The target was a response regulator receiver domain-containing protein from Actinomycetes.

Target sequence: MVRDDGAGPARVLIADQDPRVRAALRAFLRAHPGFDVVAEAGSSTAALTLARECGPTVALVDVSQLDKGERLELVRALTGELRIPVVAIGFEGRVRAGALEAGAFRFLDKGSVSDLLLPALEQAAEHVA

Starting antibody Fv, numbered sequentially along each chain: VH: QVQLQESGPGLVKPSETLSLTCTVSGFSISYALLHWVRQAPGKGLEWLGVILSSGTTRYNTPFTSRLTISVDTSKNQFSLKLSSVTAADTAVYYCARRSHRGESHWGQGTLVTVSS VL: EIVLTQSPDFQSVTPKEKVTITCRASQSVNWFLHWYQQKPDQSPKLLIKHASTLQSGIPSRFSGSGSGTDFTLTINSLEAEDAATYYCQQIFGNPTTFGQGTKLEIK

Here is the predicted structure of the unmutated complex.
Amino acid sequence: MVRDDGAGPARVLIADQDPRVRAALRAFLRAHPGFDVVAEAGSSTAALTLARECGPTVALVDVSQLDKGERLELVRALTGELRIPVVAIGFEGRVRAGALEAGAFRFLDKGSVSDLLLPALEQAAEHVA
Amino acid sequence: QVQLQESGPGLVKPSETLSLTCTVSGFSISYALLHWVRQAPGKGLEWLGVILSSGTTRYNTPFTSRLTISVDTSKNQFSLKLSSVTAADTAVYYCARRSHRGESHWGQGTLVTVSS
Amino acid sequence: EIVLTQSPDFQSVTPKEKVTITCRASQSVNWFLHWYQQKPDQSPKLLIKHASTLQSGIPSRFSGSGSGTDFTLTINSLEAEDAATYYCQQIFGNPTTFGQGTKLEIK
């Protein structure tokens, strides 16, 4: 490994069940030079496999599925052993509290993503002053 | 290699504006996140604020009415302006950045003294 | 605002001893806590990110542990060059905050 001088973009994993949402998020992030989408997954199993294979520096995880504790378990797995910071997105309420309890760095309401996503991902990926 | 260097006047009169520049190299300023931190003599570290690559700024609560952080991408420079200074603003001022791969980069700091 | 309280404020230590510095947060910051070393007249240097991840180039005698509200920086077999002030920082809440510092001196 040559020196890490911080010149490269944040390496993003997108985990969202809806392929149209993944495509929109990918396009949005790719319009900004600070981000490189290195993996996309529709399932938690695929997200974990790709996280290990591609080495993302930050993960964007949709947790809006009702009675789908599997996405919170994905958040726990990413933040636990893998130590990948997670920005969770979903609808407010119990899902927000659950995502933060599972170890998410930030939770964003799905209606606010266009305004708040880039700052949240930046902060998660570059988390030191 | 990443380098950050603070510069500006070392002496500022009370009630005037403290103005500092952080000149950077070795990384793309277009996706950089940069913090300003200060340290009063003999005291601890105090976070002032941050500018994100989007241009969004966030300021520590006591400074929201007096602090402006900005960037000039054509000059590879970040700026800090703190208005209406008093002796309590005497400190070493640092600019700092951390890569998403874990390296931490701080300027060497510049002392600003607020004195009549 | 999340307050970080370090303990002790000051400690005079003999080389080769094990040193433990604690940082307590007023509310949970999960694992989003960093440790810095600052030597006199120098800028702070990041030692440990995310509670326990040792930064590249930092000697293995440094380690960090904890999550939630209680965190520990440990220096195994202190060396003379470790005389410095140590700060914790949380990056979970807005604003980010630092602990008040722990100064270590060598006997």

All structures and binding effects described here were computed; none were measured.

The first mutant carried heavy-chain p.Ser30Lys/p.Leu33Ile/p.Arg98Thr. Ser30 had grazed target Pro33, Leu33 had rested against target Glu122 and Glu126, and Arg98 against target Val128. Benchmarked against the starting design, the mutant ranked higher for predicted binding, and all three mutations were carried forward. Ile33 and Thr98 kept the same partners, while Lys30 had no steady one. Heavy-chain Ser54 gained hydrogen bonds to target Glu122, and heavy-chain Trp47 reached target Ala129. The compact, branched side chains may have let the loops settle closer, though no single mutation could be credited.

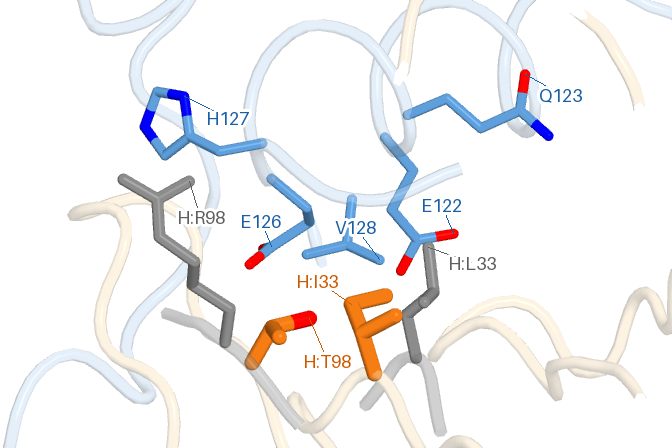
Heavy-chain p.Leu33Ile/p.Arg98Thr near target Glu122, Glu126 and Val128, with old side chains gray, new ones orange and target residues blue. The close-ups each come from a single predicted structure, whose polar contacts are dashed; only those that persist from model to model count as bonds in the text.

Next came heavy-chain p.Lys30Trp/p.Arg101Leu/p.Glu103Arg. Lys30 had lacked a steady partner, Arg101 had brushed target His127, and Glu103 target Gly6. The predicted effect on binding was negative. Trp30 only grazed target Pro33, Arg103 skimmed target Asp4 and Asp5, and Leu101 held no contact. Hydrogen bonds to target Glu122 and His127 were lost elsewhere, apparently with little in return.

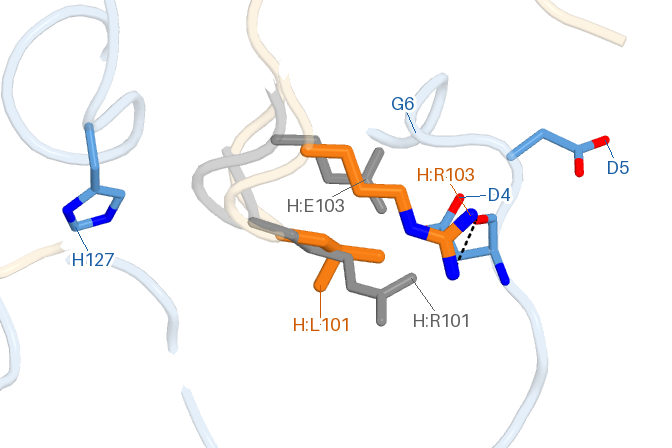
Heavy-chain p.Arg101Leu/p.Glu103Arg with target Asp4, Asp5, Gly6 and His127.

Heavy-chain p.Ser99Leu replaced a serine whose backbone hydrogen-bonded to target Glu126. The computed binding verdict: greatly worsened. The antibody could not be placed reliably on the target, so new contacts were unknown. Leucine may have been too bulky for this part of CDR-H3, the third heavy-chain binding loop.

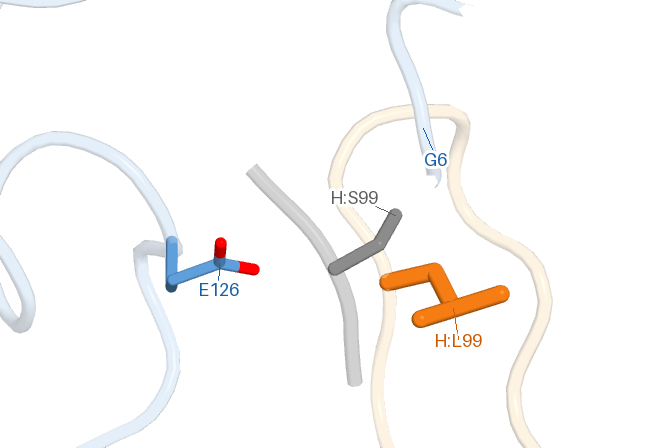
Heavy-chain p.Ser99Leu with target Gly6 and Glu126.

Light-chain p.Ser52Gln lengthened a CDR-L2 residue that had just reached target Arg83. In the prediction, this mutant seemed to bind about as strongly as the best design so far, and it was not adopted. Gln52 lay against target Arg83 and hydrogen-bonded to it, but heavy-chain contacts with target Pro119 and His127 disappeared, perhaps cancelling the gain.

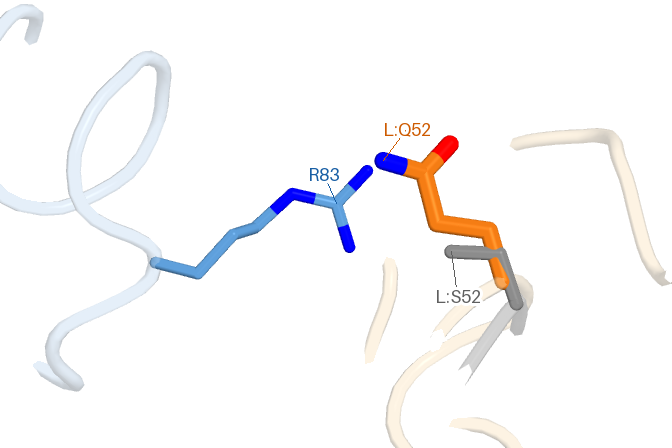
Light-chain p.Ser52Gln with target Arg83.

Heavy-chain p.Arg97Ser/p.Arg101Leu was combined with light-chain p.Phe92Ile. Arg97 had lightly touched target Gly6 and Ala7, and Arg101 target His127. Phe92 had leaned on target Phe105, its backbone hydrogen-bonding to target Arg106. The entry was predicted to be strongly unfavorable for binding. No dependable complex emerged to explain why. Losing two positive charges near the target's acidic N-terminal stretch could have mattered, as could losing the aromatic pairing.

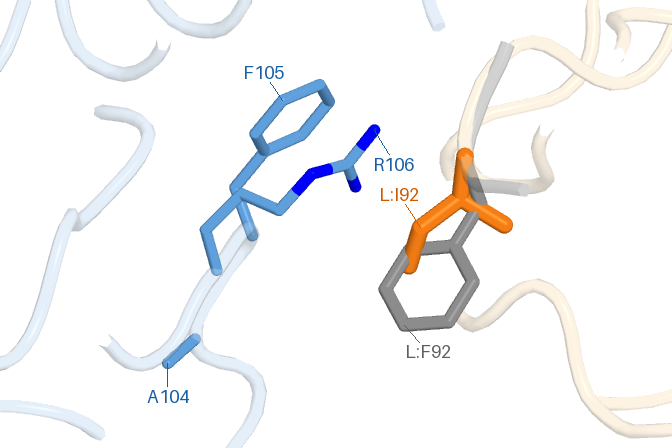
Light-chain p.Phe92Ile with target Ala104, Phe105 and Arg106.

Heavy-chain p.Lys30Thr changed a CDR-H1 residue with no lasting target contact. The prediction was no gain, no loss, and lysine stayed. Thr30 found no partner either, suggesting a peripheral position. Heavy-chain Tyr31 picked up target Pro9, while hydrogen bonds to target His127 and Arg106 were lost elsewhere.

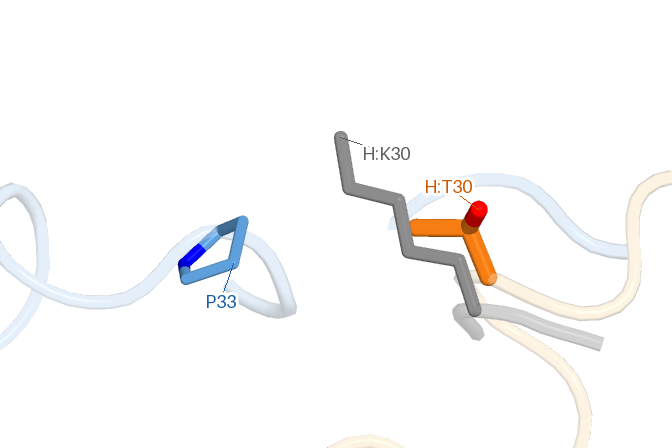
Heavy-chain p.Lys30Thr with target Pro33.

Heavy-chain p.Ser28Pro/p.Ser99Val was paired with light-chain p.Phe92Leu. Ser28 had skimmed target Asp4, the Ser99 backbone had bonded to target Glu126, and Phe92 had engaged target Phe105 and Arg106. Against the best design so far, the mutant ranked lower for predicted binding. Leu92 preserved both contacts and Pro28 grazed target Arg3, but Val99 lost the hydrogen bond, and heavy-chain Ser54 lost its bonds to target Glu122. Crowding at position 99 would fit the earlier leucine result, although this mutant did not isolate it.

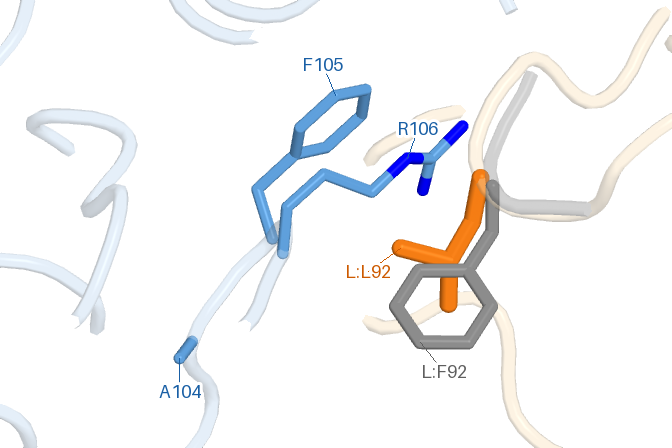
Light-chain p.Phe92Leu with target Ala104, Phe105 and Arg106.

Heavy-chain p.Glu103Tyr put an aromatic ring in place of a CDR-H3 acid that had only brushed target Gly6. The modelled effect on binding was strongly negative. No trustworthy binding arrangement was found, and so faint an original contact did not explain the loss. Since arginine here had also been part of a poorer mutant, glutamate may have supported the loop's shape or charge balance.

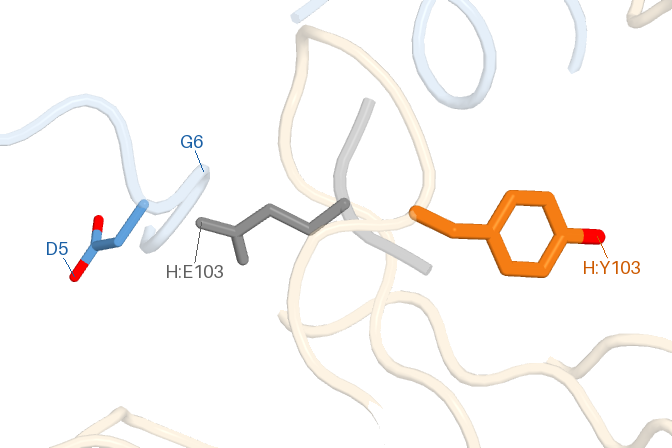
Heavy-chain p.Glu103Tyr with target Asp5 and Gly6.

Heavy-chain p.Val50Met altered a CDR-H2 residue in marginal contact with target Ala129. The predicted binding verdict: worsened. Met50 reached target Gln123 and heavy-chain Arg101 met target Asp5, but backbone hydrogen bonds to target Glu122 and His127 were lost, along with a contact to target Pro119. The longer side chain probably displaced its neighbors.

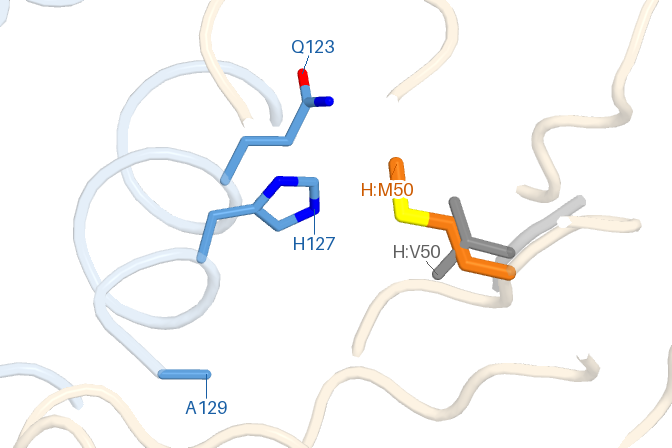
Heavy-chain p.Val50Met with target Gln123, His127 and Ala129.

Heavy-chain p.Thr98Val exchanged a hydroxyl for a methyl on the residue lying against target Val128. As modelled, the mutant seemed to bind less strongly than the best design so far. Val98 kept that contact, yet other heavy-chain residues lost hydrogen bonds to target Glu122 and His127 and packing against target Ala129. Because the two side chains are nearly the same shape, the result suggested that threonine's polarity mattered.

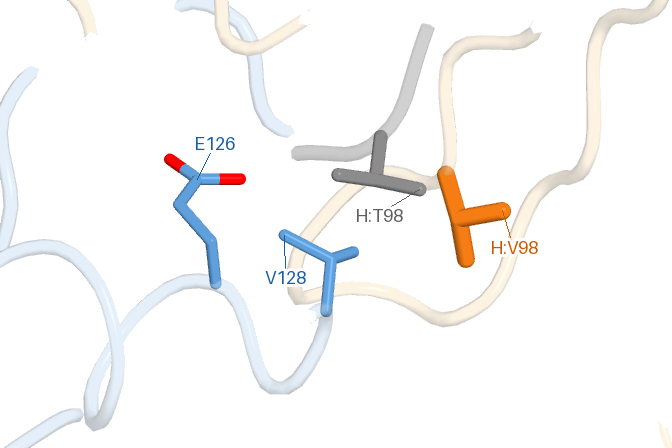
Heavy-chain p.Thr98Val with target Glu126 and Val128.

Heavy-chain p.Ile33Arg/p.Ser53Asn came with light-chain p.Thr96Val. Ile33 had sat against target Glu122 and Glu126, Ser53 had hydrogen-bonded to target Glu122 through backbone and side chain, and Thr96 had touched target Ala129. This entry was computed to be unfavorable for binding. Arg33 retained only target Glu126, Asn53 lost the hydrogen bonds, and Val96 had no stable partner. New contacts formed with target Pro9, while others slipped away. A positive charge beside the glutamates apparently could not make up for the disrupted fit around target Glu122.

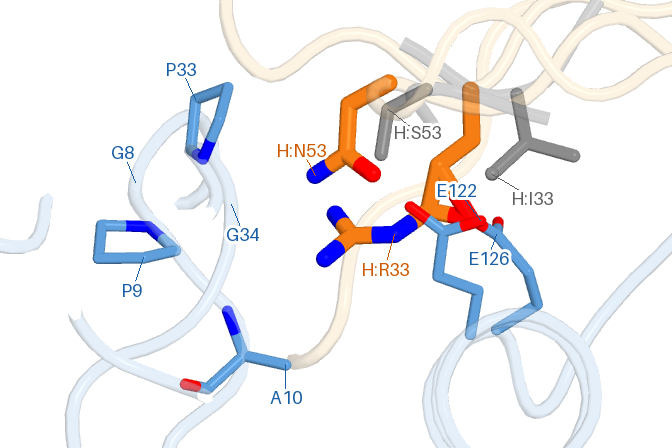
Heavy-chain p.Ile33Arg/p.Ser53Asn with target Pro33, Gly34, Glu122 and Glu126.

Heavy-chain p.His100Glu replaced a histidine nestled among target Pro9, Ala10 and Ala125, its backbone bonded to target His127. The mutant was dropped, with far worse predicted binding. Its position on the target was uncertain. A carboxylate was probably ill-suited to this largely nonpolar site, with acidic target residues nearby.

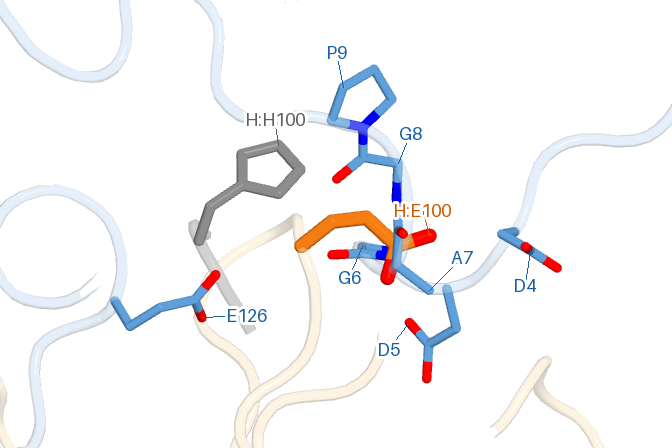
Heavy-chain p.His100Glu, overlaid on the earlier design's pose, with target Asp4 through Pro9 and Glu126.

In heavy-chain p.Lys30Trp/p.Tyr31His/p.Arg58Gln, the outgoing Lys30 had no steady partner, Tyr31 had rested on target Pro33, and Arg58 had grazed target Gln123. The mutant ranked about equally with the best design so far for predicted binding and was set aside. Trp30 stayed unengaged, and His31 preserved the ring contact with the proline. Gln58 hydrogen-bonded to target Gln123, a gain possibly offset by heavy-chain Ser54 letting go of target Glu122.

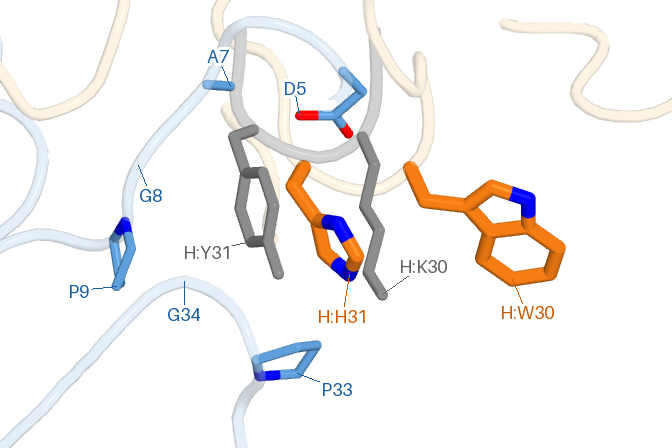
Heavy-chain p.Lys30Trp/p.Tyr31His with target Gly8, Pro9, Pro33 and Gly34.

Heavy-chain p.His100Ile was joined by light-chain p.Phe92Val/p.Thr96Leu. His100 had contacted target Pro9, Ala10, Ala125 and His127; Phe92 had met target Phe105 and Arg106, and Thr96 target Ala129. The expected effect on binding was sharply negative. Without a credible complex, the loss could not be divided among the mutations. Together with the glutamate result, it hinted that position 100 needed histidine's flat, hydrogen-bonding ring.

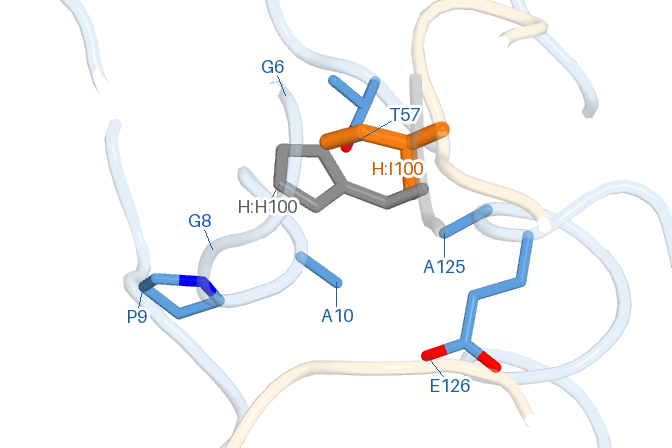
Heavy-chain p.His100Ile with target Pro9, Ala10, Thr57 and Ala125.

Heavy-chain p.Leu52Tyr changed a CDR-H2 residue that had lain against target Pro119. The predicted binding verdict: improved, and the mutation was carried forward. Tyr52 packed against target Glu122 and Gln123 instead. Heavy-chain Tyr31 gained target Pro9, while heavy-chain Trp47 lost target Ala129. A broad ring with a polar tip likely suited these long, polar helix residues better than leucine did.

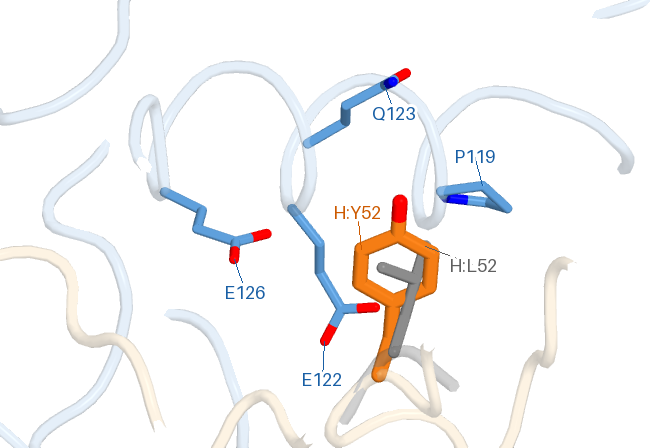
Heavy-chain p.Leu52Tyr with target Pro119, Glu122, Gln123 and Glu126.

Heavy-chain p.Ser99Ala removed the hydroxyl from a serine that, in the Tyr52 design, touched target Gly6 and hydrogen-bonded to its backbone. This mutant was a keeper, predicted to bind better than the best design so far. Ala99 formed a backbone-to-backbone hydrogen bond with target His127. Heavy-chain Arg101 left target Gly6 and bonded to the backbone of target Pro9, while contacts with target Pro33 and Thr57 lapsed. Given the leucine and valine results, a very small side chain seemed to let the loop's backbone approach the target.

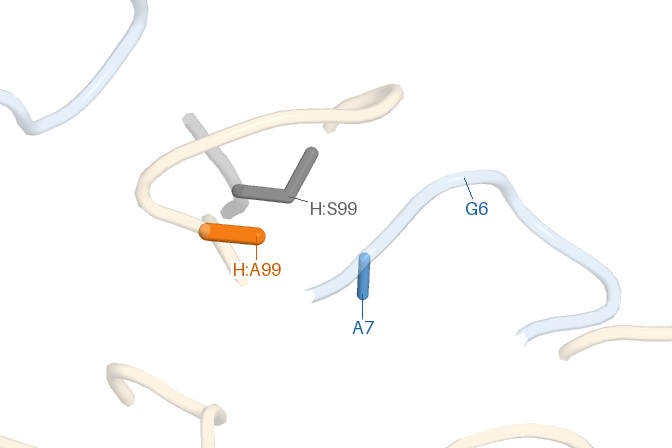
Heavy-chain p.Ser99Ala with target Gly6 and Ala7.

The best design overall carried heavy-chain p.Ser30Lys/p.Leu33Ile/p.Leu52Tyr/p.Arg98Thr/p.Ser99Ala and an unchanged light chain. It ranked far above the start for predicted binding, with a confidently modelled interface.

Final sequence: VH: QVQLQESGPGLVKPSETLSLTCTVSGFSIKYAILHWVRQAPGKGLEWLGVIYSSGTTRYNTPFTSRLTISVDTSKNQFSLKLSSVTAADTAVYYCARTAHRGESHWGQGTLVTVSS VL: EIVLTQSPDFQSVTPKEKVTITCRASQSVNWFLHWYQQKPDQSPKLLIKHASTLQSGIPSRFSGSGSGTDFTLTINSLEAEDAATYYCQQIFGNPTTFGQGTKLEIK

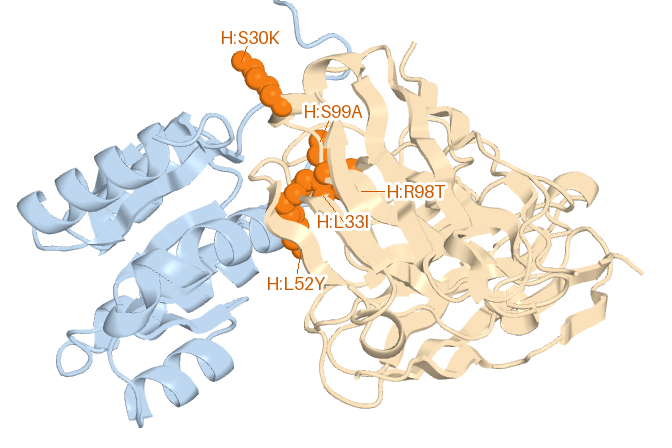
The whole final complex, with the target pale blue, the binder pale orange and side chains that differ from the start as orange spheres.

Overall, the predictions favored a binder that gripped target Glu122 through Val128 while also holding the loop around target Pro9. On the heavy chain, that meant aromatic Tyr52 over target Glu122 and Gln123, small hydrogen-bond donors Ser53 and Ser54 at target Glu122, and Ile33 beside target Glu126. That glutamate accepted hydrogen bonds from heavy-chain His35 and Thr98, consistent with the preference for threonine over valine. In CDR-H3, the predictions also favored tiny Ala99, the His100 ring against target Pro9, Ala10 and Ala125, and retention of Glu103; heavy-chain Arg97 formed a salt bridge with target Asp5. Light-chain aromatics Trp31, Phe32 and Phe92 covered the patch around target Pro85 and Phe105, while light-chain His34, Lys49, His50 and Ile91 surrounded target His127, though most of these were never varied. Heavy-chain position 30 appeared tolerant. The predictions disfavored added bulk at heavy-chain positions 50 and 99, an acid at 100 and tyrosine at 103, and they gave no reward for new contacts made at the expense of hydrogen bonds to target Glu122 and His127.